# A helical minibinder against a PAS fold-4 domain

This site asks a binder to grip a surface made mostly of loops. Their prolines and glycines offer shallow nonpolar patches and exposed backbone, while nearby acidic side chains are costly to bury without a partner. The target is a PAS fold-4 domain-containing protein from Alphaproteobacteria, and the binder is a 69-residue minibinder that meets it with two helices. All structures and binding effects described here come from prediction, not experiment.

Target sequence: MRAEFQKSLETCDEAVLILEPGPGLHIVDLSEVYAQATLIERSAVAGELIFDVFPDNPADPTADGVSNLYASLRRAAETGQADAMAVQRYDVRGPDGVFVEKFWSPINTPVFDEGGHLAYIVHRVQDVTGRMRPHSLSAERPAASLAG

Starting binder: QSLLGAMDIYIEIQNKAKNKLRKELEEEAKENGIDPEELRKYFKEKWEILKDIISKFFELLVFFYFIIQ

Structure prediction before any mutation:
Amino acid sequence: MRAEFQKSLETCDEAVLILEPGPGLHIVDLSEVYAQATLIERSAVAGELIFDVFPDNPADPTADGVSNLYASLRRAAETGQADAMAVQRYDVRGPDGVFVEKFWSPINTPVFDEGGHLAYIVHRVQDVTGRMRPHSLSAERPAASLAG
Amino acid sequence: QSLLGAMDIYIEIQNKAKNKLRKELEEEAKENGIDPEELRKYFKEKWEILKDIISKFFELLVFFYFIIQ
Repeated sequence: MRAEFQKSLETCDEAVLILEPGPGLHIVDLSEVYAQATLIERSAVAGELIFDVFPDNPADPTADGVSNLYASLRRAAETGQADAMAVQRYDVRGPDGVFVEKFWSPINTPVFDEGGHLAYIVHRVQDVTGRMRPHSLSAERPAASLAG
Repeated sequence: QSLLGAMDIYIEIQNKAKNKLRKELEEEAKENGIDPEELRKYFKEKWEILKDIISKFFELLVFFYFIIQ
């Protein structure tokens, strides 16, 4: 199964991350586009726990990217249906260790094996940060989506 | 029982610990007159330590889950 993803993900033009739906939410693999968008090296993160690789920005006490993403992953697993999230602020750590402001449009899709058991969750994102940048500081209202 | 059940607990513990730390530091800052920028920096330093401890604990639990299977 991992080898089957490797070839498809190497040429994938979408930002996609594949998760095992077990207790750690381990990363199976990801597209190169996902790695570039999230400022990580693809080879460095396979097999790691998703929220060790993508923690909330510690400089932002209101960051809730982990909680919101987990809630969506859980809904997808429980319902067996794709879960498209509203635009989410989820900053990512750059290679210098400094977190970069990012906004995402995610969809989380459960994938079942032949026996009907949940095998993977496919996490696909679009980086929409460029669409979200305010002209000045006039529209700091991320709490509207967080207050939800 | 859901395979994601342990993650539910981990997320809840993390959120509670973060909120408790934020509240305690805000009270301390009020008593000591710390400005918001200093408070945010202080929170970042303390939270990174606390979150690392919580995350390492969870990693051990996940590791033992797989060994016990």

Each design mutates the binder and is compared with the working design, the best one so far.

## The acidic loop and the aromatic patch

The first design is K51Q, on helix 2, where the lysine only grazes target P55. Predicted effect on affinity: beneficial. The glutamine lies lightly against target P55 and D56, and binder E59 now packs on target L49. These small changes do not clearly explain the gain. Q51 is carried forward.

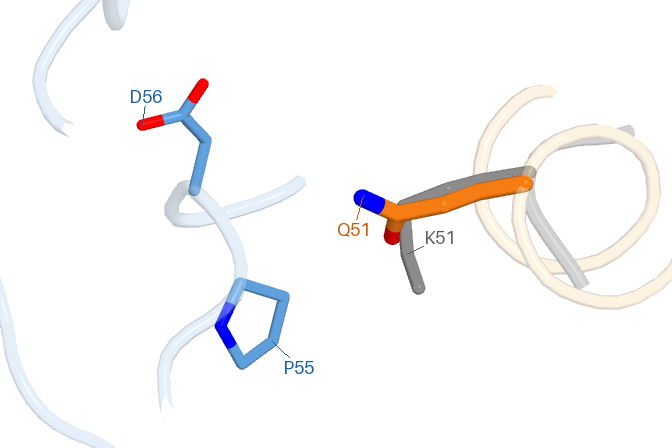
K51Q beside target P55 and D56, with the old side chain gray, the new one orange and target residues blue. In every panel, a dashed line is a polar contact in that particular model; some don't hold up in repeat predictions, and the text doesn't count them.

Next is I11V/F43P/E59A. Binder I11 packs on target F51 and Y70, F43 rests on target P61, and E59 touches target L49 close to the like charge of target D52. By the model's reckoning, this variant binds far more weakly than the working design. No reliable pose emerges. Proline in helix 2 is a plausible cause, though all three mutations remove packing surface.

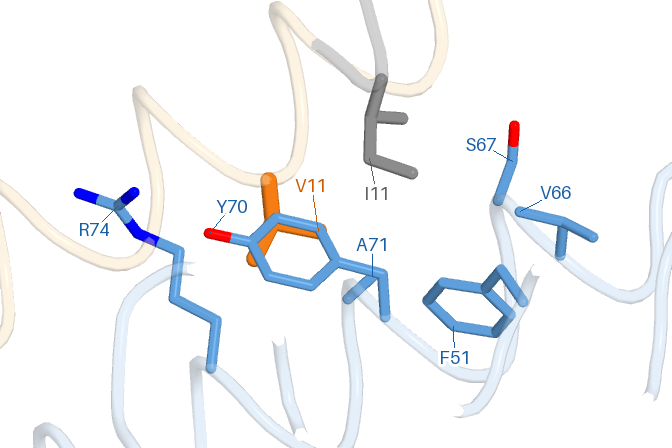
I11V, overlaid on the earlier pose, with target F51, V66, S67 and Y70.

L3Y/K18Y places two tyrosines on helix 1. Binder L3 brushes the target's P21–P23 loop, while K18 forms a salt bridge with target D56 and a hydrogen bond to the target's A63 backbone. Predicted recognition of the target is much poorer. The binder cannot be placed with confidence; added bulk or loss of the lysine's polar contacts could be responsible.

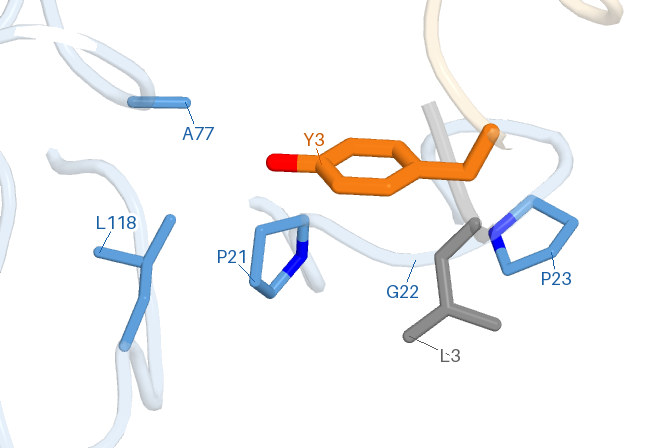
L3Y near target P21, G22 and P23.

## Along helix 2 and the target's proline loops

In E48D/E59K, binder E48 starts on target P58, and E59 sits by target L49 and D52. The model's call is that binding is down. Binder D48 still touches target P58 and K59 forms a salt bridge with target D52, but binder V62 loses target G24. The new charge pair apparently does not offset the lost packing or the shorter side chain at 48.

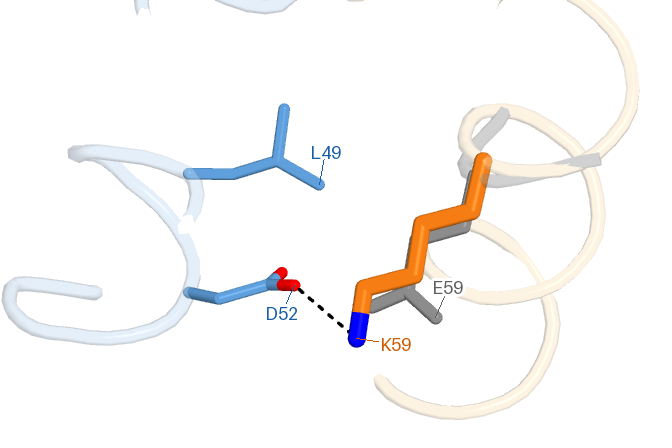
E59K with target L49 and D52.

W47R/Q51E replaces a tryptophan that packs on target P58 and the glutamine near target P55 and D56. The thing to know about this pair is that it is predicted to weaken the interaction severely. There is no trustworthy pose to inspect. Glutamate might repel target D56, and arginine may be a poor cover for a proline ring.

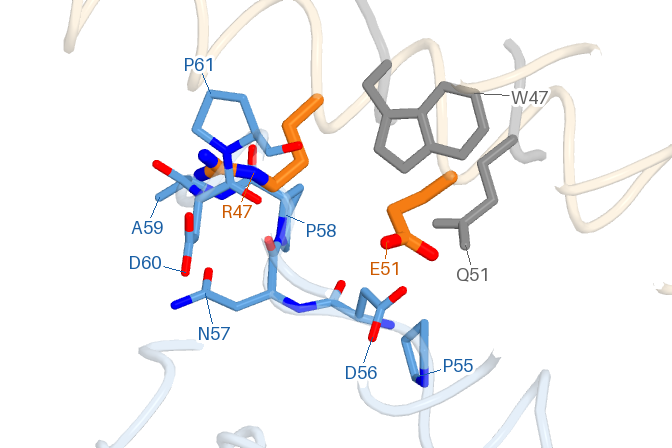
W47R/Q51E, overlaid on the earlier pose, along the target's P55–P61 loop.

A6P/K44T changes an alanine on helix 1 that skims target P23 and a lysine on helix 2 that packs on target P58 and A59. There is reason to expect stronger binding. Binder P6 packs on target P23, T44 keeps the lysine's contacts, and Q51 gains a hydrogen bond to the target's D56 backbone. These gains seem to outweigh two losses: binder I11 leaves target F51, and K18 gives up its salt bridge. Both mutations stay.

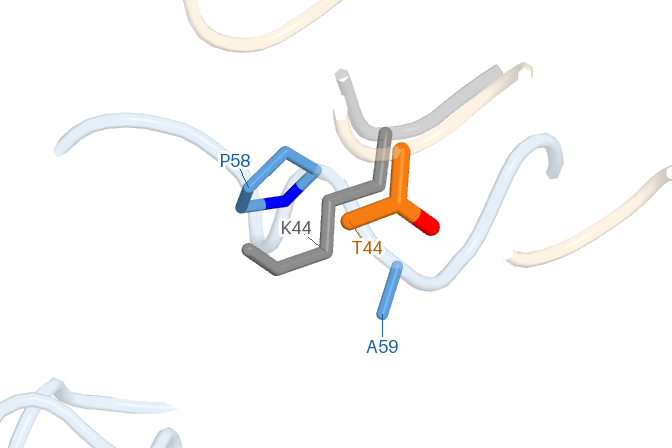
K44T against target P58 and A59.

## The two ends of the interface

The next design is L3I/L4F/V62I. Binder L3 has no steady contact at this point, L4 packs on target G22, L25 and Y70, and V62 covers target G24. Expected effect on affinity: favorable. Binder F4 keeps a backbone hydrogen bond to target Y70 and packs on target Y70, R74 and A77. Binder I62 spans target P23 and G24, while I3 grazes the same loop. Larger nonpolar side chains at 4 and 62 probably fill these surfaces better, though neither is tested alone. All three are adopted.

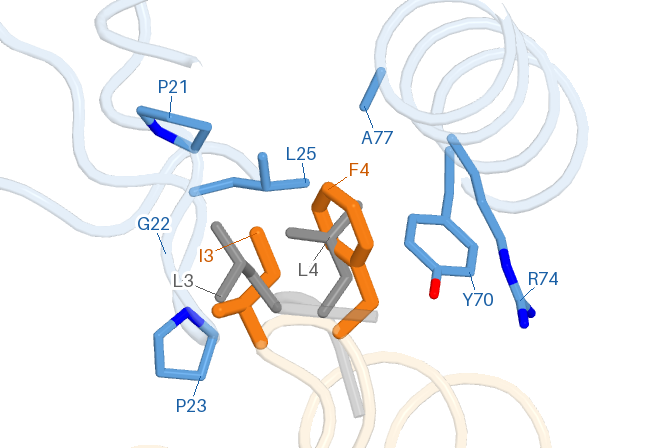
L3I/L4F with target P21–P23, L25, Y70, R74 and A77.

F43Y/T44V alters binder F43, on target P61, and T44, on target P58 and A59. The model judges this variant a weaker binder than the working design. Binder V44 keeps its contacts, but Y43 no longer holds target P61. Binder K18 regains its salt bridge with target D56 while losing a hydrogen bond to the target's P61 backbone. The loosened grip on that proline is a likely cost.

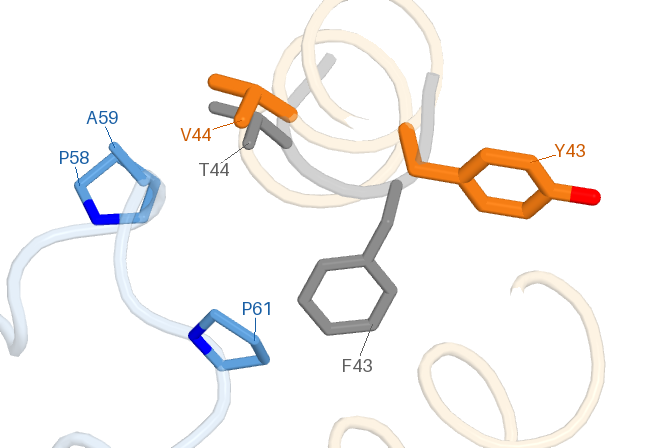
F43Y/T44V near target P58, A59 and P61.

R22K/E24D makes two conservative changes on helix 1, where R22 lightly touches target P61 and E24 has no steady contact. In this variant, modelled recognition of the target is better. Binder K22 packs on target P61, perhaps because its slimmer chain settles more readily against the ring, and D24 stays out of contact. The working design takes both.

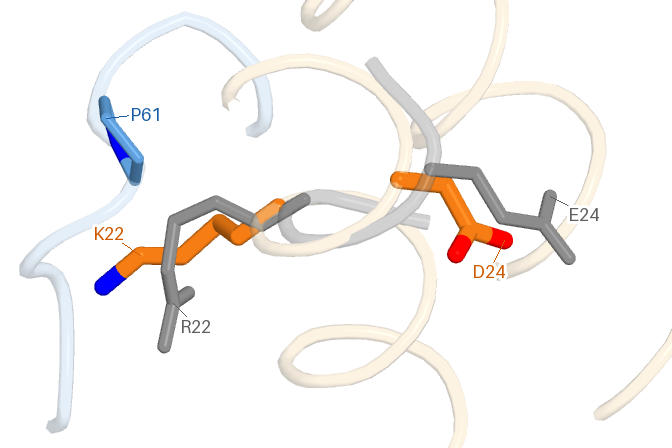
R22K/E24D, with target P61.

## The hydrophobic patch

M7F/Y10I changes a methionine that reaches target G24, L25, F51 and Y70, and a tyrosine that packs on target F51. Here the computed call is that binding is sharply down. Binder F7 keeps those neighbors and adds target P23, and I62 picks up target L49, but I10 has no steady contact. Losing the aromatic partner for target F51 may be costly, or a rigid ring may fit poorly where methionine could bend.

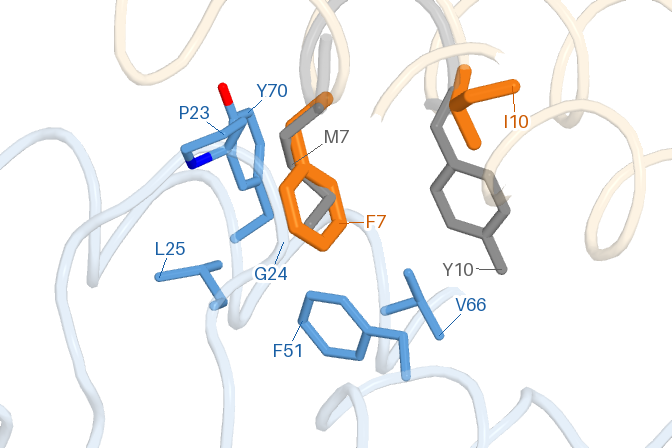
M7F/Y10I with target P23, G24, L25, F51, V66 and Y70.

In I3Q/F4L, binder I3 begins at the edge of the target's P21–P23 loop, and F4 touches target P21, G22, L25, Y70 and A77 in this comparison. The pair is predicted to weaken the interaction. Binder Q3 grazes the loop as before, while L4 packs on target L25, Y70 and R74 but misses P21, G22 and A77. This again suggests that the larger ring suits position 4, although position 3 also changes.

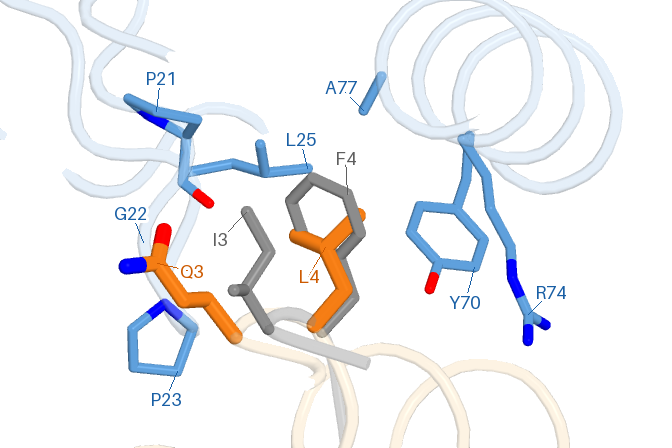
I3Q/F4L with target P21–P23, L25, Y70, R74 and A77.

I62S stands alone, replacing the isoleucine on target P23 and G24. There is reason to expect much weaker binding. Serine only skims target P23, and binder F66 loses that proline too; a new backbone hydrogen bond between binder D8 and target Y70 does not compensate. A glycine-containing loop has little bulk of its own, so the binder probably has to supply it.

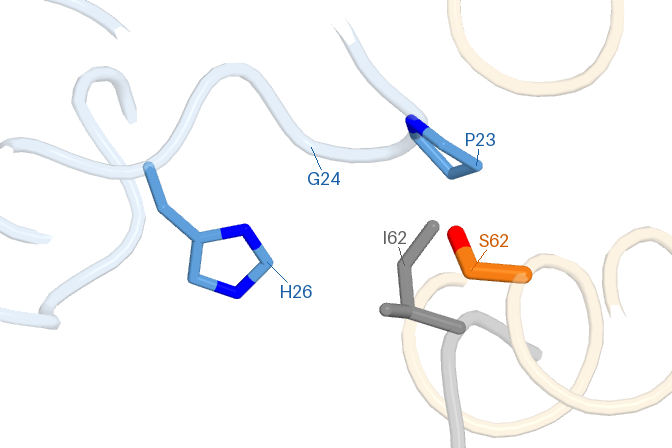
I62S beside target P23, G24 and H26.

## The acidic edge and the rim

W47M/E59R changes the tryptophan on target P58 and the glutamate near target D52. Predicted effect on affinity: beneficial. Binder M47 keeps target P58, and R59 forms salt bridges with target E48 and D52 while packing on target L49. Binder I62 trades target P23 for L49. Arginine may succeed by reaching two carboxylates where lysine reached one, but each came with a different companion mutation. Both changes are kept.

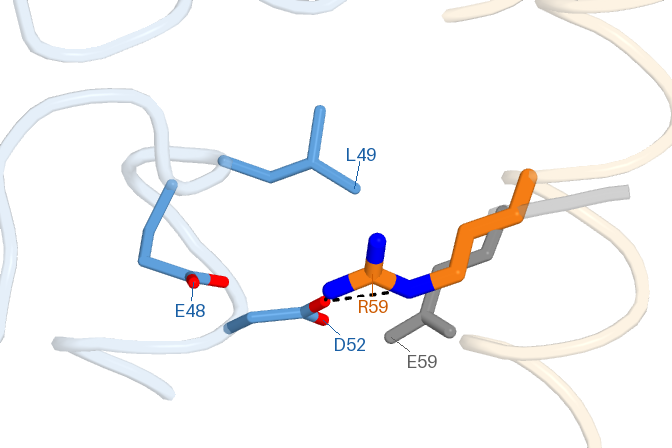
E59R with target E48, L49 and D52.

I3M/R40Y involves two marginal contacts, binder I3 by the target's P21–P23 loop and R40 by target A59. By the model's reckoning, the variant is a far weaker binder than the working design. Its pose is uncertain, and the original light contacts do not explain so large a drop.

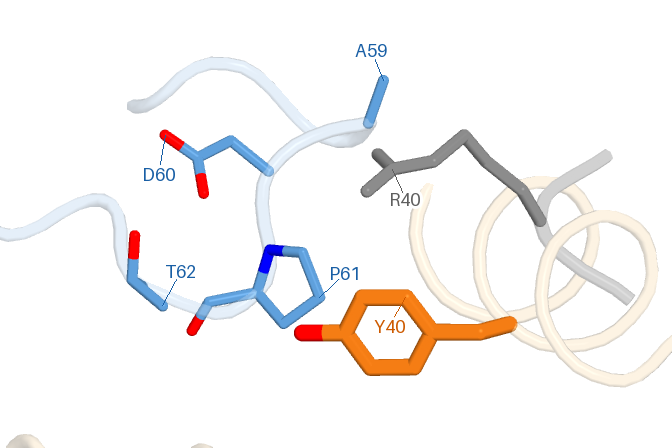
R40Y, overlaid on the earlier pose, near target A59–T62.

E27R reverses a charge on helix 1, at a position with no steady target contact. Predicted recognition of the target is essentially intact. The arginine also finds no partner, which fits a position outside the interface. The working design keeps E27.

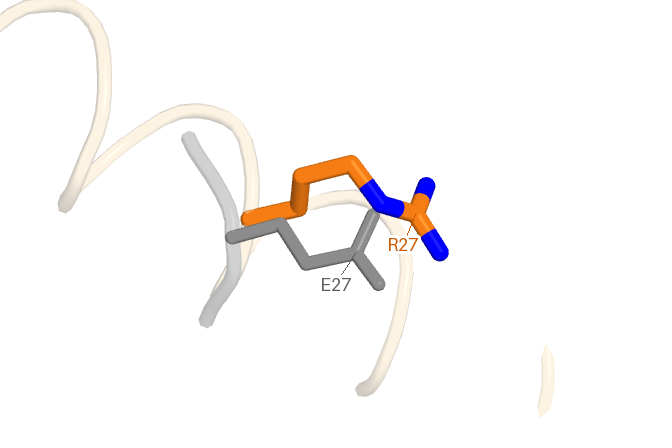
E27R, with no target residue close enough to draw.

K18W replaces the lysine that packs on target P61 and hydrogen-bonds to the target's A63 backbone. The model's call is that binding is far down. Tryptophan packs on target D56, P61 and A63 and moves the hydrogen bond to the P61 backbone, while binder F4 adds target P21 and L25. Despite the extra contacts, a bulky uncharged ring probably suits this acidic loop poorly, consistent with the earlier design containing K18Y.

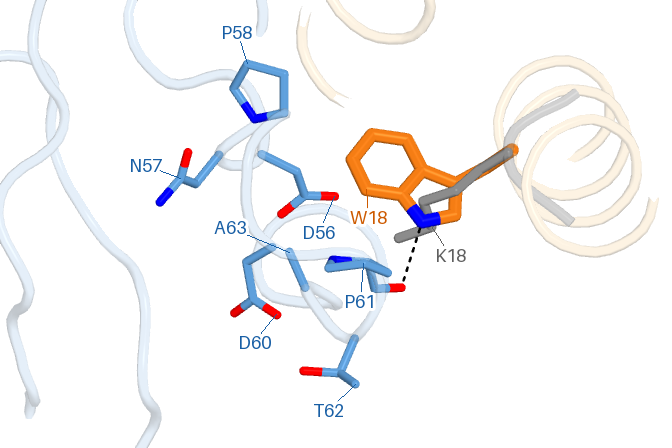
K18W against the target loop, including D56, P61 and A63.

## What the target wants

The best design is the one that adds W47M/E59R to the retained K51Q, A6P/K44T, L3I/L4F/V62I and R22K/E24D. Its interface is modelled with confidence, and it is predicted to bind far better than the starting binder.

Final binder: QSIFGPMDIYIEIQNKAKNKLKKDLEEEAKENGIDPEELRKYFTEKMEILQDIISKFFRLLIFFYFIIQ

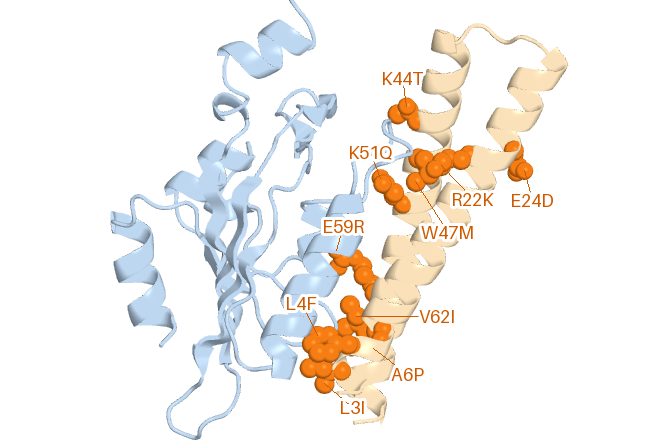
The final complex, with the target pale blue, the binder pale orange and side chains that differ from the start as orange spheres.

The predictions favor broad nonpolar cover around target L25, F51 and Y70, from an aromatic ring at binder position 4, methionine at 7, tyrosine at 10 and isoleucine at 11. Binder D8 borders this patch, pairing with target Y70 and R74. The target's P23–G24 loop is covered by binder P6, F58, Y65, F66 and a sizeable hydrophobic side chain at 62.

At the other end, the predictions favor binder F43, T44, M47 and E48 against target P58–P61, with slender lysines at 18 and 22. Glutamine at 51 bonds to the target's backbone, and arginine at 59 meets target E48 and D52. Many of these preferences rest on combined mutations.

The clearest things to avoid, from single mutations, are serine at 62 and tryptophan at 18. Proline within helix 2 and an acid facing target D56 are also suspect. In these models, an added salt bridge does not ensure a gain when nearby packing is lost.